A nanobody against a helical face of HPr

A helix-borne methionine, set among aromatic side chains, marked the site on the target, the phosphocarrier protein HPr from Bacillota. All structures and binding effects described here were computed, not measured.

Target sequence: MQKLTYKVKKMVGIHARPASALAQFARMYQSDIKLYCQNRCANAKRMVEIMELSIHKDEEILFEICGEDECRVVKALQQYCHSYL

Starting nanobody: QVQLVESGGGLVQAGGSLRLSCAASGRTDSAFLMGWFRQAPGKEREFVAVVFISSGSTDYAHSVKGRFTISRDNAKNTVYLQMNSLKPEDTAVYYCAVFEISRSLDGSFYWGQGTQVTVSS

This is the structural model for those sequences.
């Protein structure tokens, strides 16, 4: 299992468009990817679940990644968060 | 939209080499990554290699690490996959992919039509 924490910095937050983009990106990986905000949990491969977390700017999020490609996922998500979240 | 054209596939003996190319055209200034996936008959499509556009960093599937090298020609929006020490297990259709996130934060994968690589024993 790998873990990644990140503080959301973009003004848009994680609403419909960024939730869809994150879910599409996450689906390219084999690992299970869970996204937490304030102890609420979503499957990061499912746009609707991400939206239900209602993540806003300056909130801290946690990814938990488990699978054969979990190290690749962490490396990719670090870059994704820095560029878009 | 982004259009992807793969080339360089073919038949090669085990131990040989091939170089795949993927030319991206259209709007490419929003690409986050470009890479290669492959699908063998009766198997799921699997990750092979990726290059992250902003950082230039690369990553590889464990099964190809040390044998395959992904590279990018910055001037031509072209990605290459140098495949050395090929094995029959590398036989698959190889797909080029681009993940793009637009200025409006829409994310999209674009896929090429694929190029066949066949490695004979």
């Amino acid at each position: 299992m790998q873990k990644l924490t990140y503080k959301v910095k973009k003004m848009v937050g994680i609403h419909a468009r960024p939730a869809s983009a994150l879910a599409q990106f996450a689906r390219m990986y084999q690992s299970d990817i869970k996204l937490y905000c304030q102890n609420r949990c979503a499957n990061a491969k499912r746009m609707v679940e991400i939206m239900e977390l209602s993540i806003h700017k300056d909130e801290e999020i946690l990814f938990e990644i488990c699978g054969e490609d979990e190290c690749r996922v962490v490396k990719a998500l670090q870059q994704y968060c820095h560029s878009y979240l | 939209q982004v259009q992807l054209v793969e080339s360089g596939g073919g038949l090669v003996q085990a131990g040989g080499s091939l170089r795949l190319s993927c030319a991206a055209s259209g709007r490419t200034d929003s690409a986050f990554l470009m890479g290669w996936f492959r699908q063998a008959p009766g198997k799921e499509r699997e990750f092979v290699a990726v290059v992250f556009i902003s950082s230039g960093s690369t990553d590889y599937a464990h099964s190809v690490k040390g044998r395959f090298t992904i590279s990018r020609d910055n001037a031509k929006n072209t990605v290459y996959l140098q495949m050395n020490s090929l094995k029959p297990e590398d036989t698959a259709v190889y797909y080029c992919a681009v993940f793009e996130i637009s200025r409006s934060l829409d994310g999209s994968f674009y896929w090429g039509q694929g190029t066949q690589v066949t490695v004979s024993s």

Numbering is sequential along each chain, not an antibody scheme. Each round applied substitutions to the best nanobody so far, called the parent.

Round 1, T58E/I101Y, gave a large predicted loss. In CDR2, Thr58 had hydrogen-bonded through its backbone to HPr Lys75, whereas Glu58 found no lasting partner. In CDR3, Tyr101 kept the isoleucine's packing against HPr Tyr80 and Tyr84, adding Ala21 and a hydrogen bond to Tyr80. Neither substitution could be blamed individually.

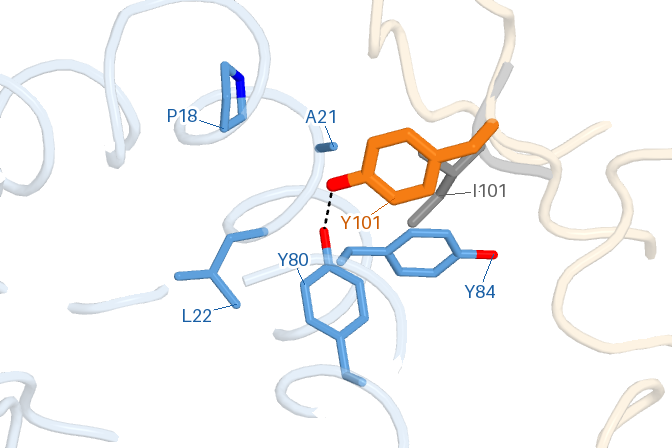
I101Y is shown with HPr Ala21, Tyr80 and Tyr84, the old side chain in gray, the new in orange and the target in blue. Here and below, any dashes link polar atoms that lie close in one sampled model; only those that persist from model to model count as bonds in the text.

In round 2, F99Y was predicted to be strongly deleterious. Phe99 of CDR3 had rested against HPr Gln24 and Phe25. Tyrosine kept Phe25 but traded Gln24 for a hydrogen bond to the HPr Ala21 backbone, and binder Leu33 lost Phe25. Accommodating the hydroxyl may have disturbed this nonpolar cluster.

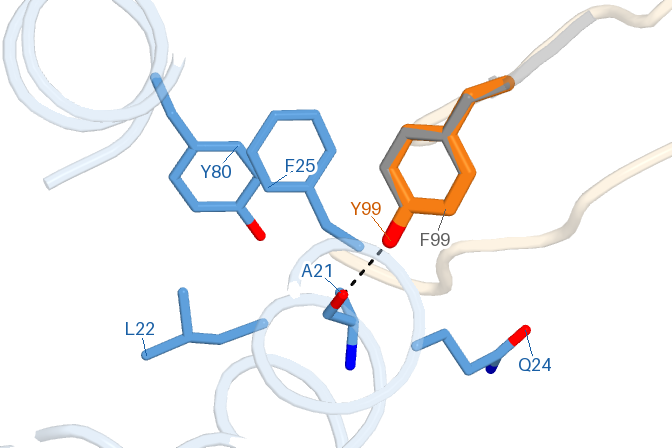
F99Y is shown beside HPr Ala21, Gln24 and Phe25.

Round 3 tried F32W/I101F, and the predicted loss was large. Phe32 of CDR1 had nestled among HPr Phe25, Gln79, Tyr80 and Tyr84, sharing the tyrosines with binder Ile101. The variant could not be placed reliably, so crowding by the larger rings was only a possibility.

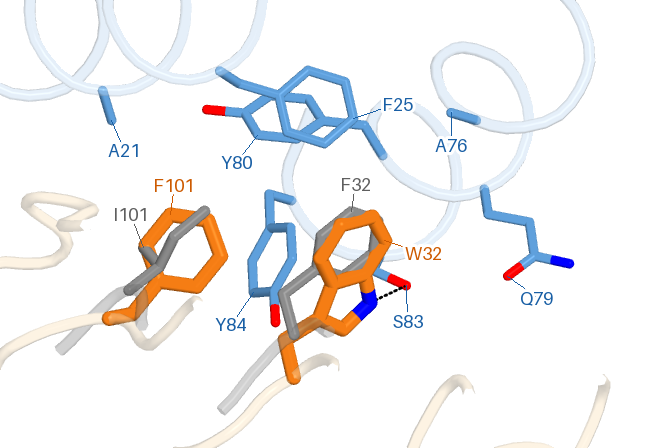
F32W/I101F appears with HPr Phe25, Gln79, Tyr80 and Tyr84.

L105G, in round 4, was predicted to be neutral and was not kept. Leu105 of CDR3 had leaned on HPr Pro18, while glycine only grazed Arg17, Pro18 and Ala21. The leucine's packing apparently contributed little.

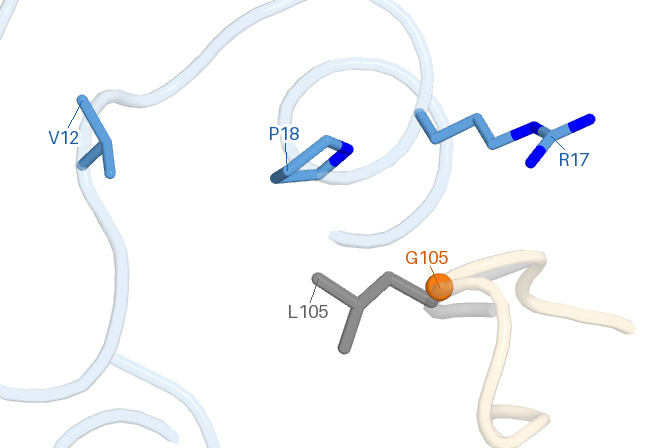
L105G is shown near HPr Arg17 and Pro18.

Round 5, S57G/T58M, brought a large predicted loss. The hydrogen bonds from binder Ser57 to HPr Gln79 and from the Thr58 backbone to HPr Lys75 both disappeared, and neither new residue held a contact. Removing the serine hydroxyl may have loosened CDR2, though its effect was not isolated.

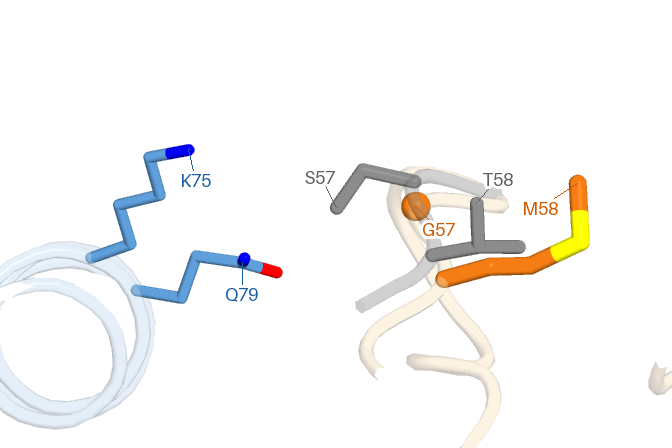
S57G/T58M appears with HPr Lys75 and Gln79.

In round 6, D59N was predicted to be strongly deleterious. Like Asp59 of CDR2, asparagine lay against HPr Arg72. It added a hydrogen bond to HPr Tyr29, and the binder's Tyr60 backbone bonded to Arg72. These added contacts did not explain the loss.

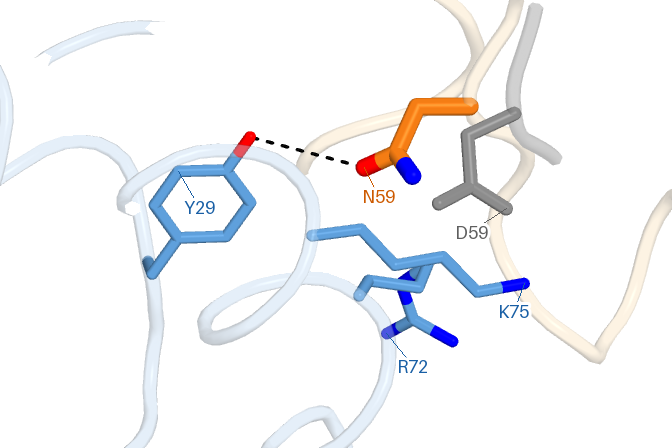
D59N is shown among HPr Tyr29, Arg72 and Lys75.

Round 7 introduced F52Q, with a large predicted loss. Phe52 of CDR2 had covered HPr Ala76 and Gln79, and the variant had no dependable binding geometry. A flexible polar amide was probably a poor replacement for a ring lying over a small alanine.

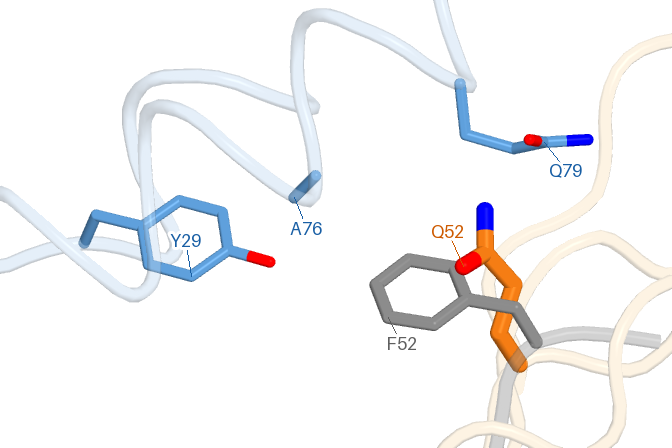
F52Q appears beside HPr Tyr29, Ala76 and Gln79.

I101F/G107N, in round 8, was predicted to be deleterious. Phe101 kept HPr Tyr84 but left Tyr80 for Met11, Pro18 and Ala21. Asn107 lacked the glycine's backbone hydrogen bond to HPr Gln24, and binder Asp106 lost its salt bridge to HPr Arg17, suggesting that CDR3 had shifted.

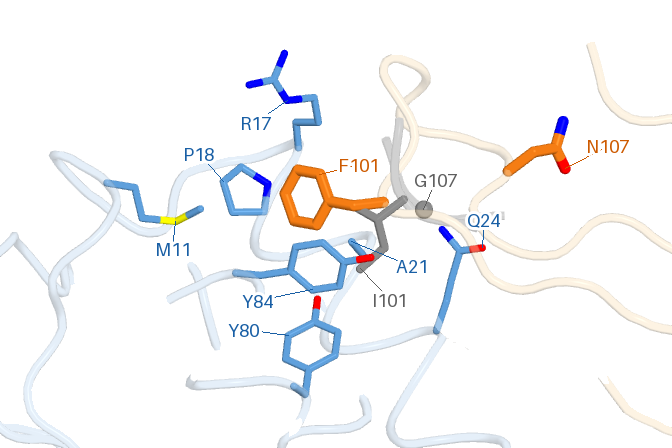
I101F/G107N is shown with HPr Met11, Pro18, Gln24, Tyr80 and Tyr84.

Round 9, D59R/I101T, produced a large predicted loss. The parent's Asp59 had touched HPr Arg72, and its Ile101 had touched HPr Tyr80 and Tyr84, but the variant's placement was uncertain. A positive charge near Arg72, a polar group against the rings, or both could have been responsible.

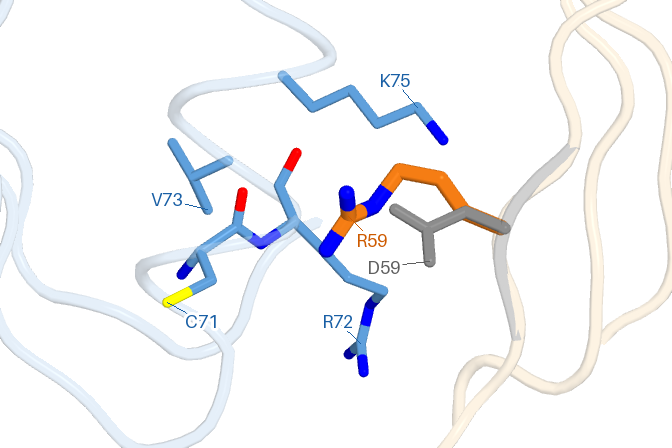
D59R is overlaid on the parent's pose, near HPr Arg72 and Lys75.

Round 10, L33V/S108R, was predicted to be beneficial, and the variant became the parent. Leu33 of CDR1 had pressed against HPr Phe25 and Met28. The shorter valine only brushed Phe25, while framework Phe47 gained Met28. In CDR3, Arg108 skimmed HPr Gln24 as serine had. The Phe47 contact had also appeared in losing variants, so the source of the gain was unclear.

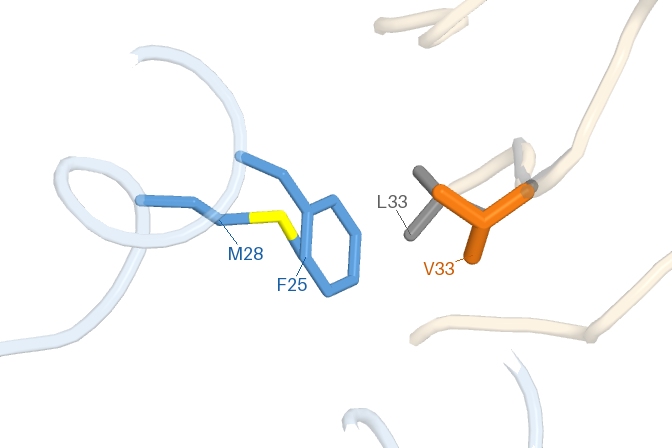
L33V appears with HPr Phe25 and Met28.

In round 11, F32S caused a large predicted loss. No trustworthy model of the complex emerged. A small polar serine presumably could not fill the space that Phe32 had occupied among HPr Phe25, Gln79, Tyr80 and Tyr84.

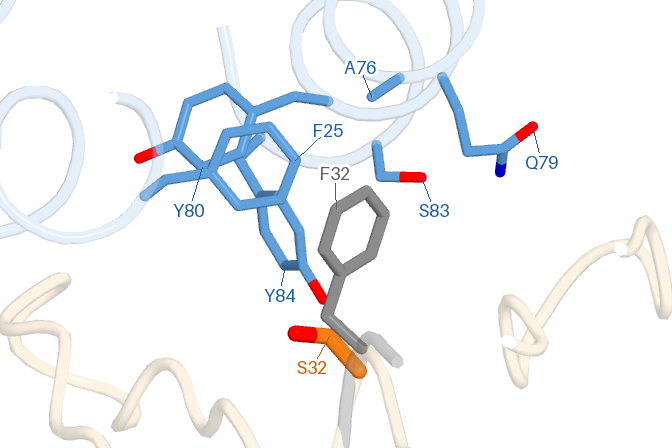
F32S is shown among HPr Phe25, Gln79, Tyr80 and Tyr84.

S104R/L105G, in round 12, gave a predicted gain and was carried forward. Ser104 had lightly touched HPr Arg17, and arginine now put a like charge beside it. Gly105 gave up the leucine's packing against HPr Met11 and Pro18, and a salt bridge in that parent between binder Asp59 and HPr Lys75 vanished. These contacts did not account for the gain. The neutral L105G result pointed toward Arg104 or the combination, though it came from a different parent.

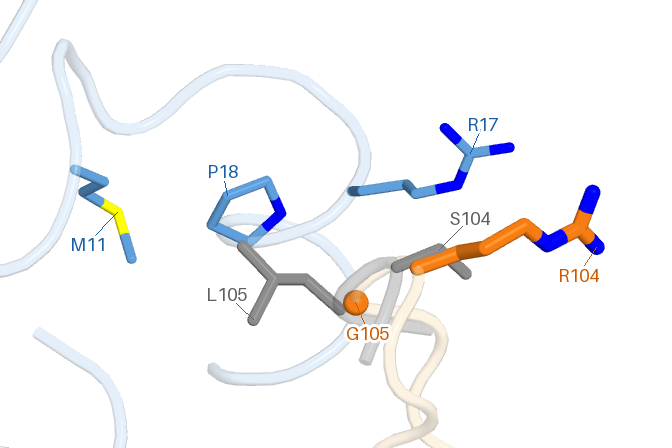
S104R/L105G appears near HPr Met11, Arg17 and Pro18.

Round 13 tried D59Q, which was predicted to be beneficial and was kept. Glutamine retained the packing against HPr Arg72 and hydrogen-bonded to both HPr Tyr29 and the Arg72 backbone. The binder's Tyr60 backbone also bonded to Arg72, and its Phe99 reached HPr Ala21. Asparagine had achieved all of this except the bond to the Arg72 backbone, so glutamine's extra methylene may have supplied the necessary reach, although the parents differed.

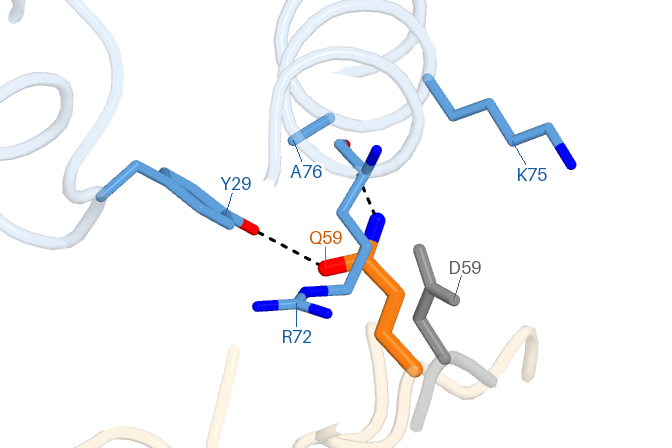
D59Q is shown with HPr Tyr29, Arg72 and Lys75.

In round 14, S57T/Q59E led to a large predicted loss. Thr57 lost the serine's hydrogen bond to HPr Gln79. Glu59 still lay against HPr Arg72, but the hydrogen bonds of binder Gln59 and Tyr60 were gone. A carboxylate cannot donate to a backbone carbonyl as an amide can, which may have been part of the cause.

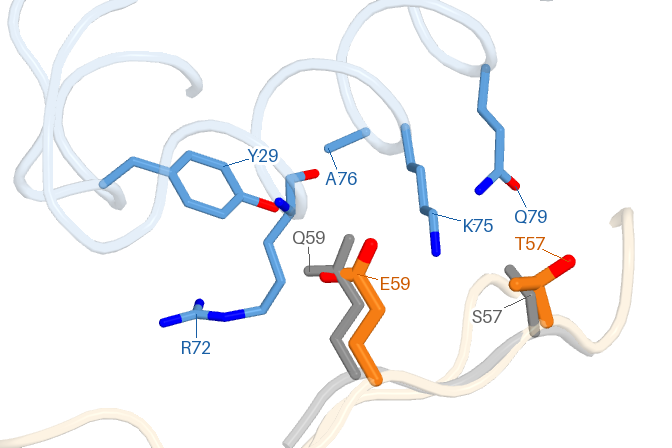
S57T/Q59E appears beside HPr Tyr29, Arg72 and Gln79.

Round 15, Q59Y/R108S, was predicted to be strongly deleterious, and the variant's position on HPr was unresolved. Gln59 had bonded to HPr Tyr29 and Arg72, whereas Arg108 had only grazed HPr Gln24. Replacing the amide with a bulky ring therefore seemed the likelier cause, but was not tested alone.

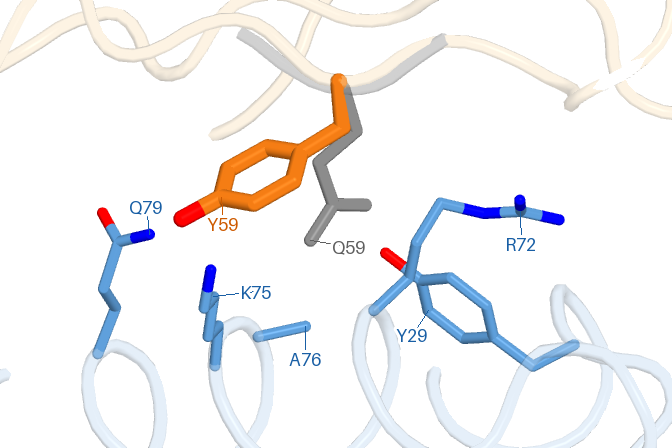
Q59Y is overlaid on the parent's pose, with HPr Tyr29, Arg72 and Ala76.

G105S, in round 16, was predicted to be neutral, leaving the parent unchanged. Serine settled against HPr Arg17 and Pro18, where glycine had made only glancing contact with the target. As with leucine, packing here seemed to matter little.

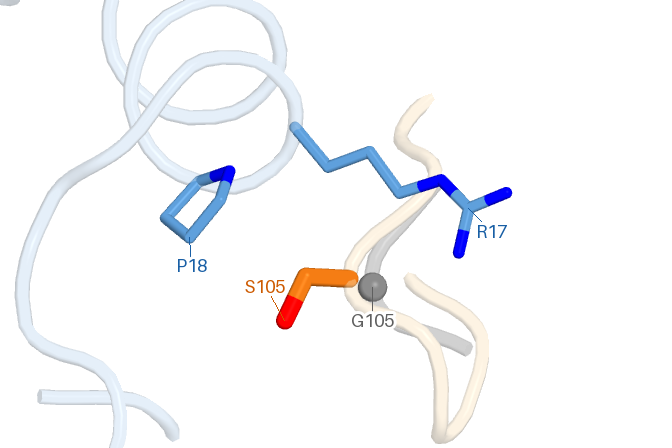
G105S is shown beside HPr Arg17 and Pro18.

Round 17, I101V, made no appreciable predicted difference and was not adopted. Valine kept HPr Tyr84 but lost the isoleucine's contact with Tyr80, suggesting that a smaller branched, nonpolar side chain sufficed.

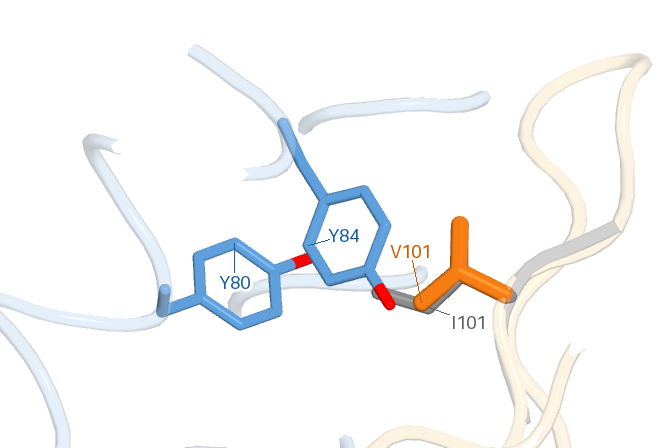
I101V appears with HPr Tyr80 and Tyr84.

In round 18, G107R gave a large predicted loss. Arginine lay against HPr Ala21, binder Phe99 lost that same residue, and the glycine's backbone hydrogen bond to HPr Gln24 disappeared. Asparagine had also lacked this bond, so a side chain here may have kept the loop from approaching closely.

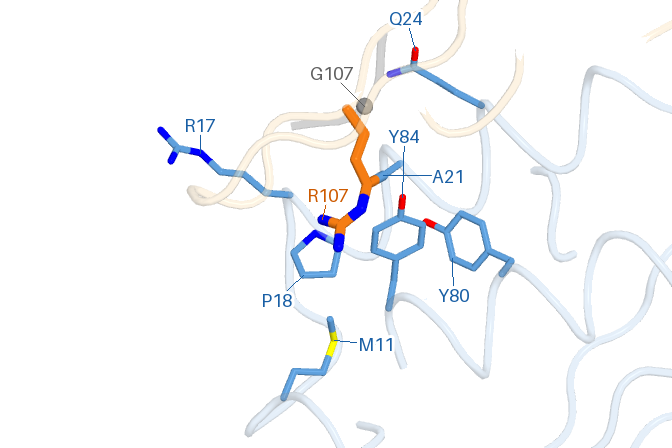
G107R is shown near HPr Arg17, Ala21 and Gln24.

Round 19, S57Y/F99I, was predicted to be strongly deleterious. Tyr57 replaced the hydrogen bond to HPr Gln79 with packing against Lys75 and Gln79. Ile99 left HPr Ala21, Gln24 and Phe25 for Met28, while binder Phe109 switched from Met28 to Gln24 and Phe25. Either the missing bond or the rearranged packing could have been costly.

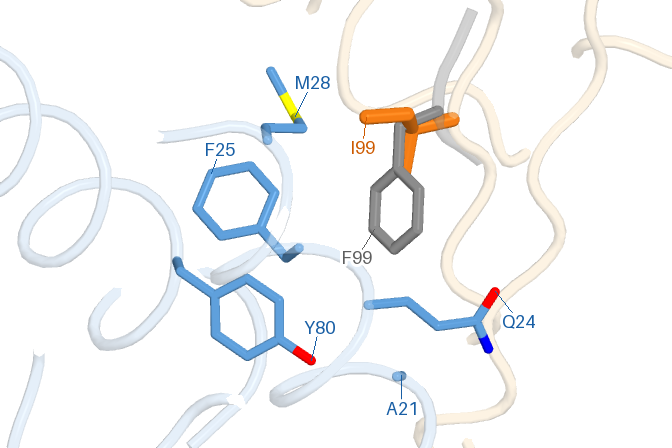
F99I appears among HPr Ala21, Gln24, Phe25 and Met28.

The best design came from round 13. It carried L33V/D59Q/S104R/L105G/S108R and showed a large predicted gain over the start, with a confidently modelled interface.

Final nanobody: QVQLVESGGGLVQAGGSLRLSCAASGRTDSAFVMGWFRQAPGKEREFVAVVFISSGSTQYAHSVKGRFTISRDNAKNTVYLQMNSLKPEDTAVYYCAVFEISRRGDGRFYWGQGTQVTVSS

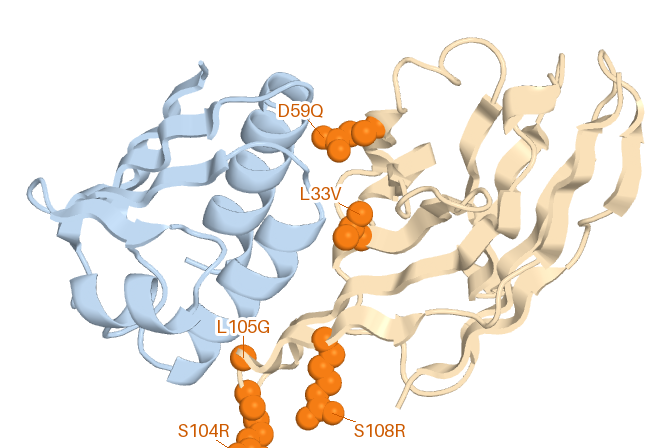
The final complex is shown with HPr in pale blue, the nanobody in pale orange and the substituted side chains as orange spheres.

Overall, the predictions favored a binder that laid phenylalanines across the HPr helices: Phe32 among target Phe25, Tyr80 and Tyr84, Phe52 over Ala76 and Gln79, and Phe99 against Ala21, Gln24 and Phe25. Isoleucine or valine suited binder position 101. Binder Val33, Phe37, Phe47, Val50 and Phe109 surrounded HPr Met28, though of these only position 33 was varied.

Around that core, the predictions favored closely fitted hydrogen bonds, from Ser57 to HPr Gln79, from Gln59 to HPr Tyr29 and Arg72, and from the Gly107 backbone to HPr Gln24. Binder position 105 was tolerant, while Val33, Arg104 and Arg108 were supported only by paired substitutions. The binder changes to avoid were polar replacements for the core phenylalanines, a large side chain at 107, and asparagine at 59. Paired substitutions also cautioned against larger rings at 32 or 101, replacing Ser57 or Thr58, and glutamate, arginine or tyrosine at 59.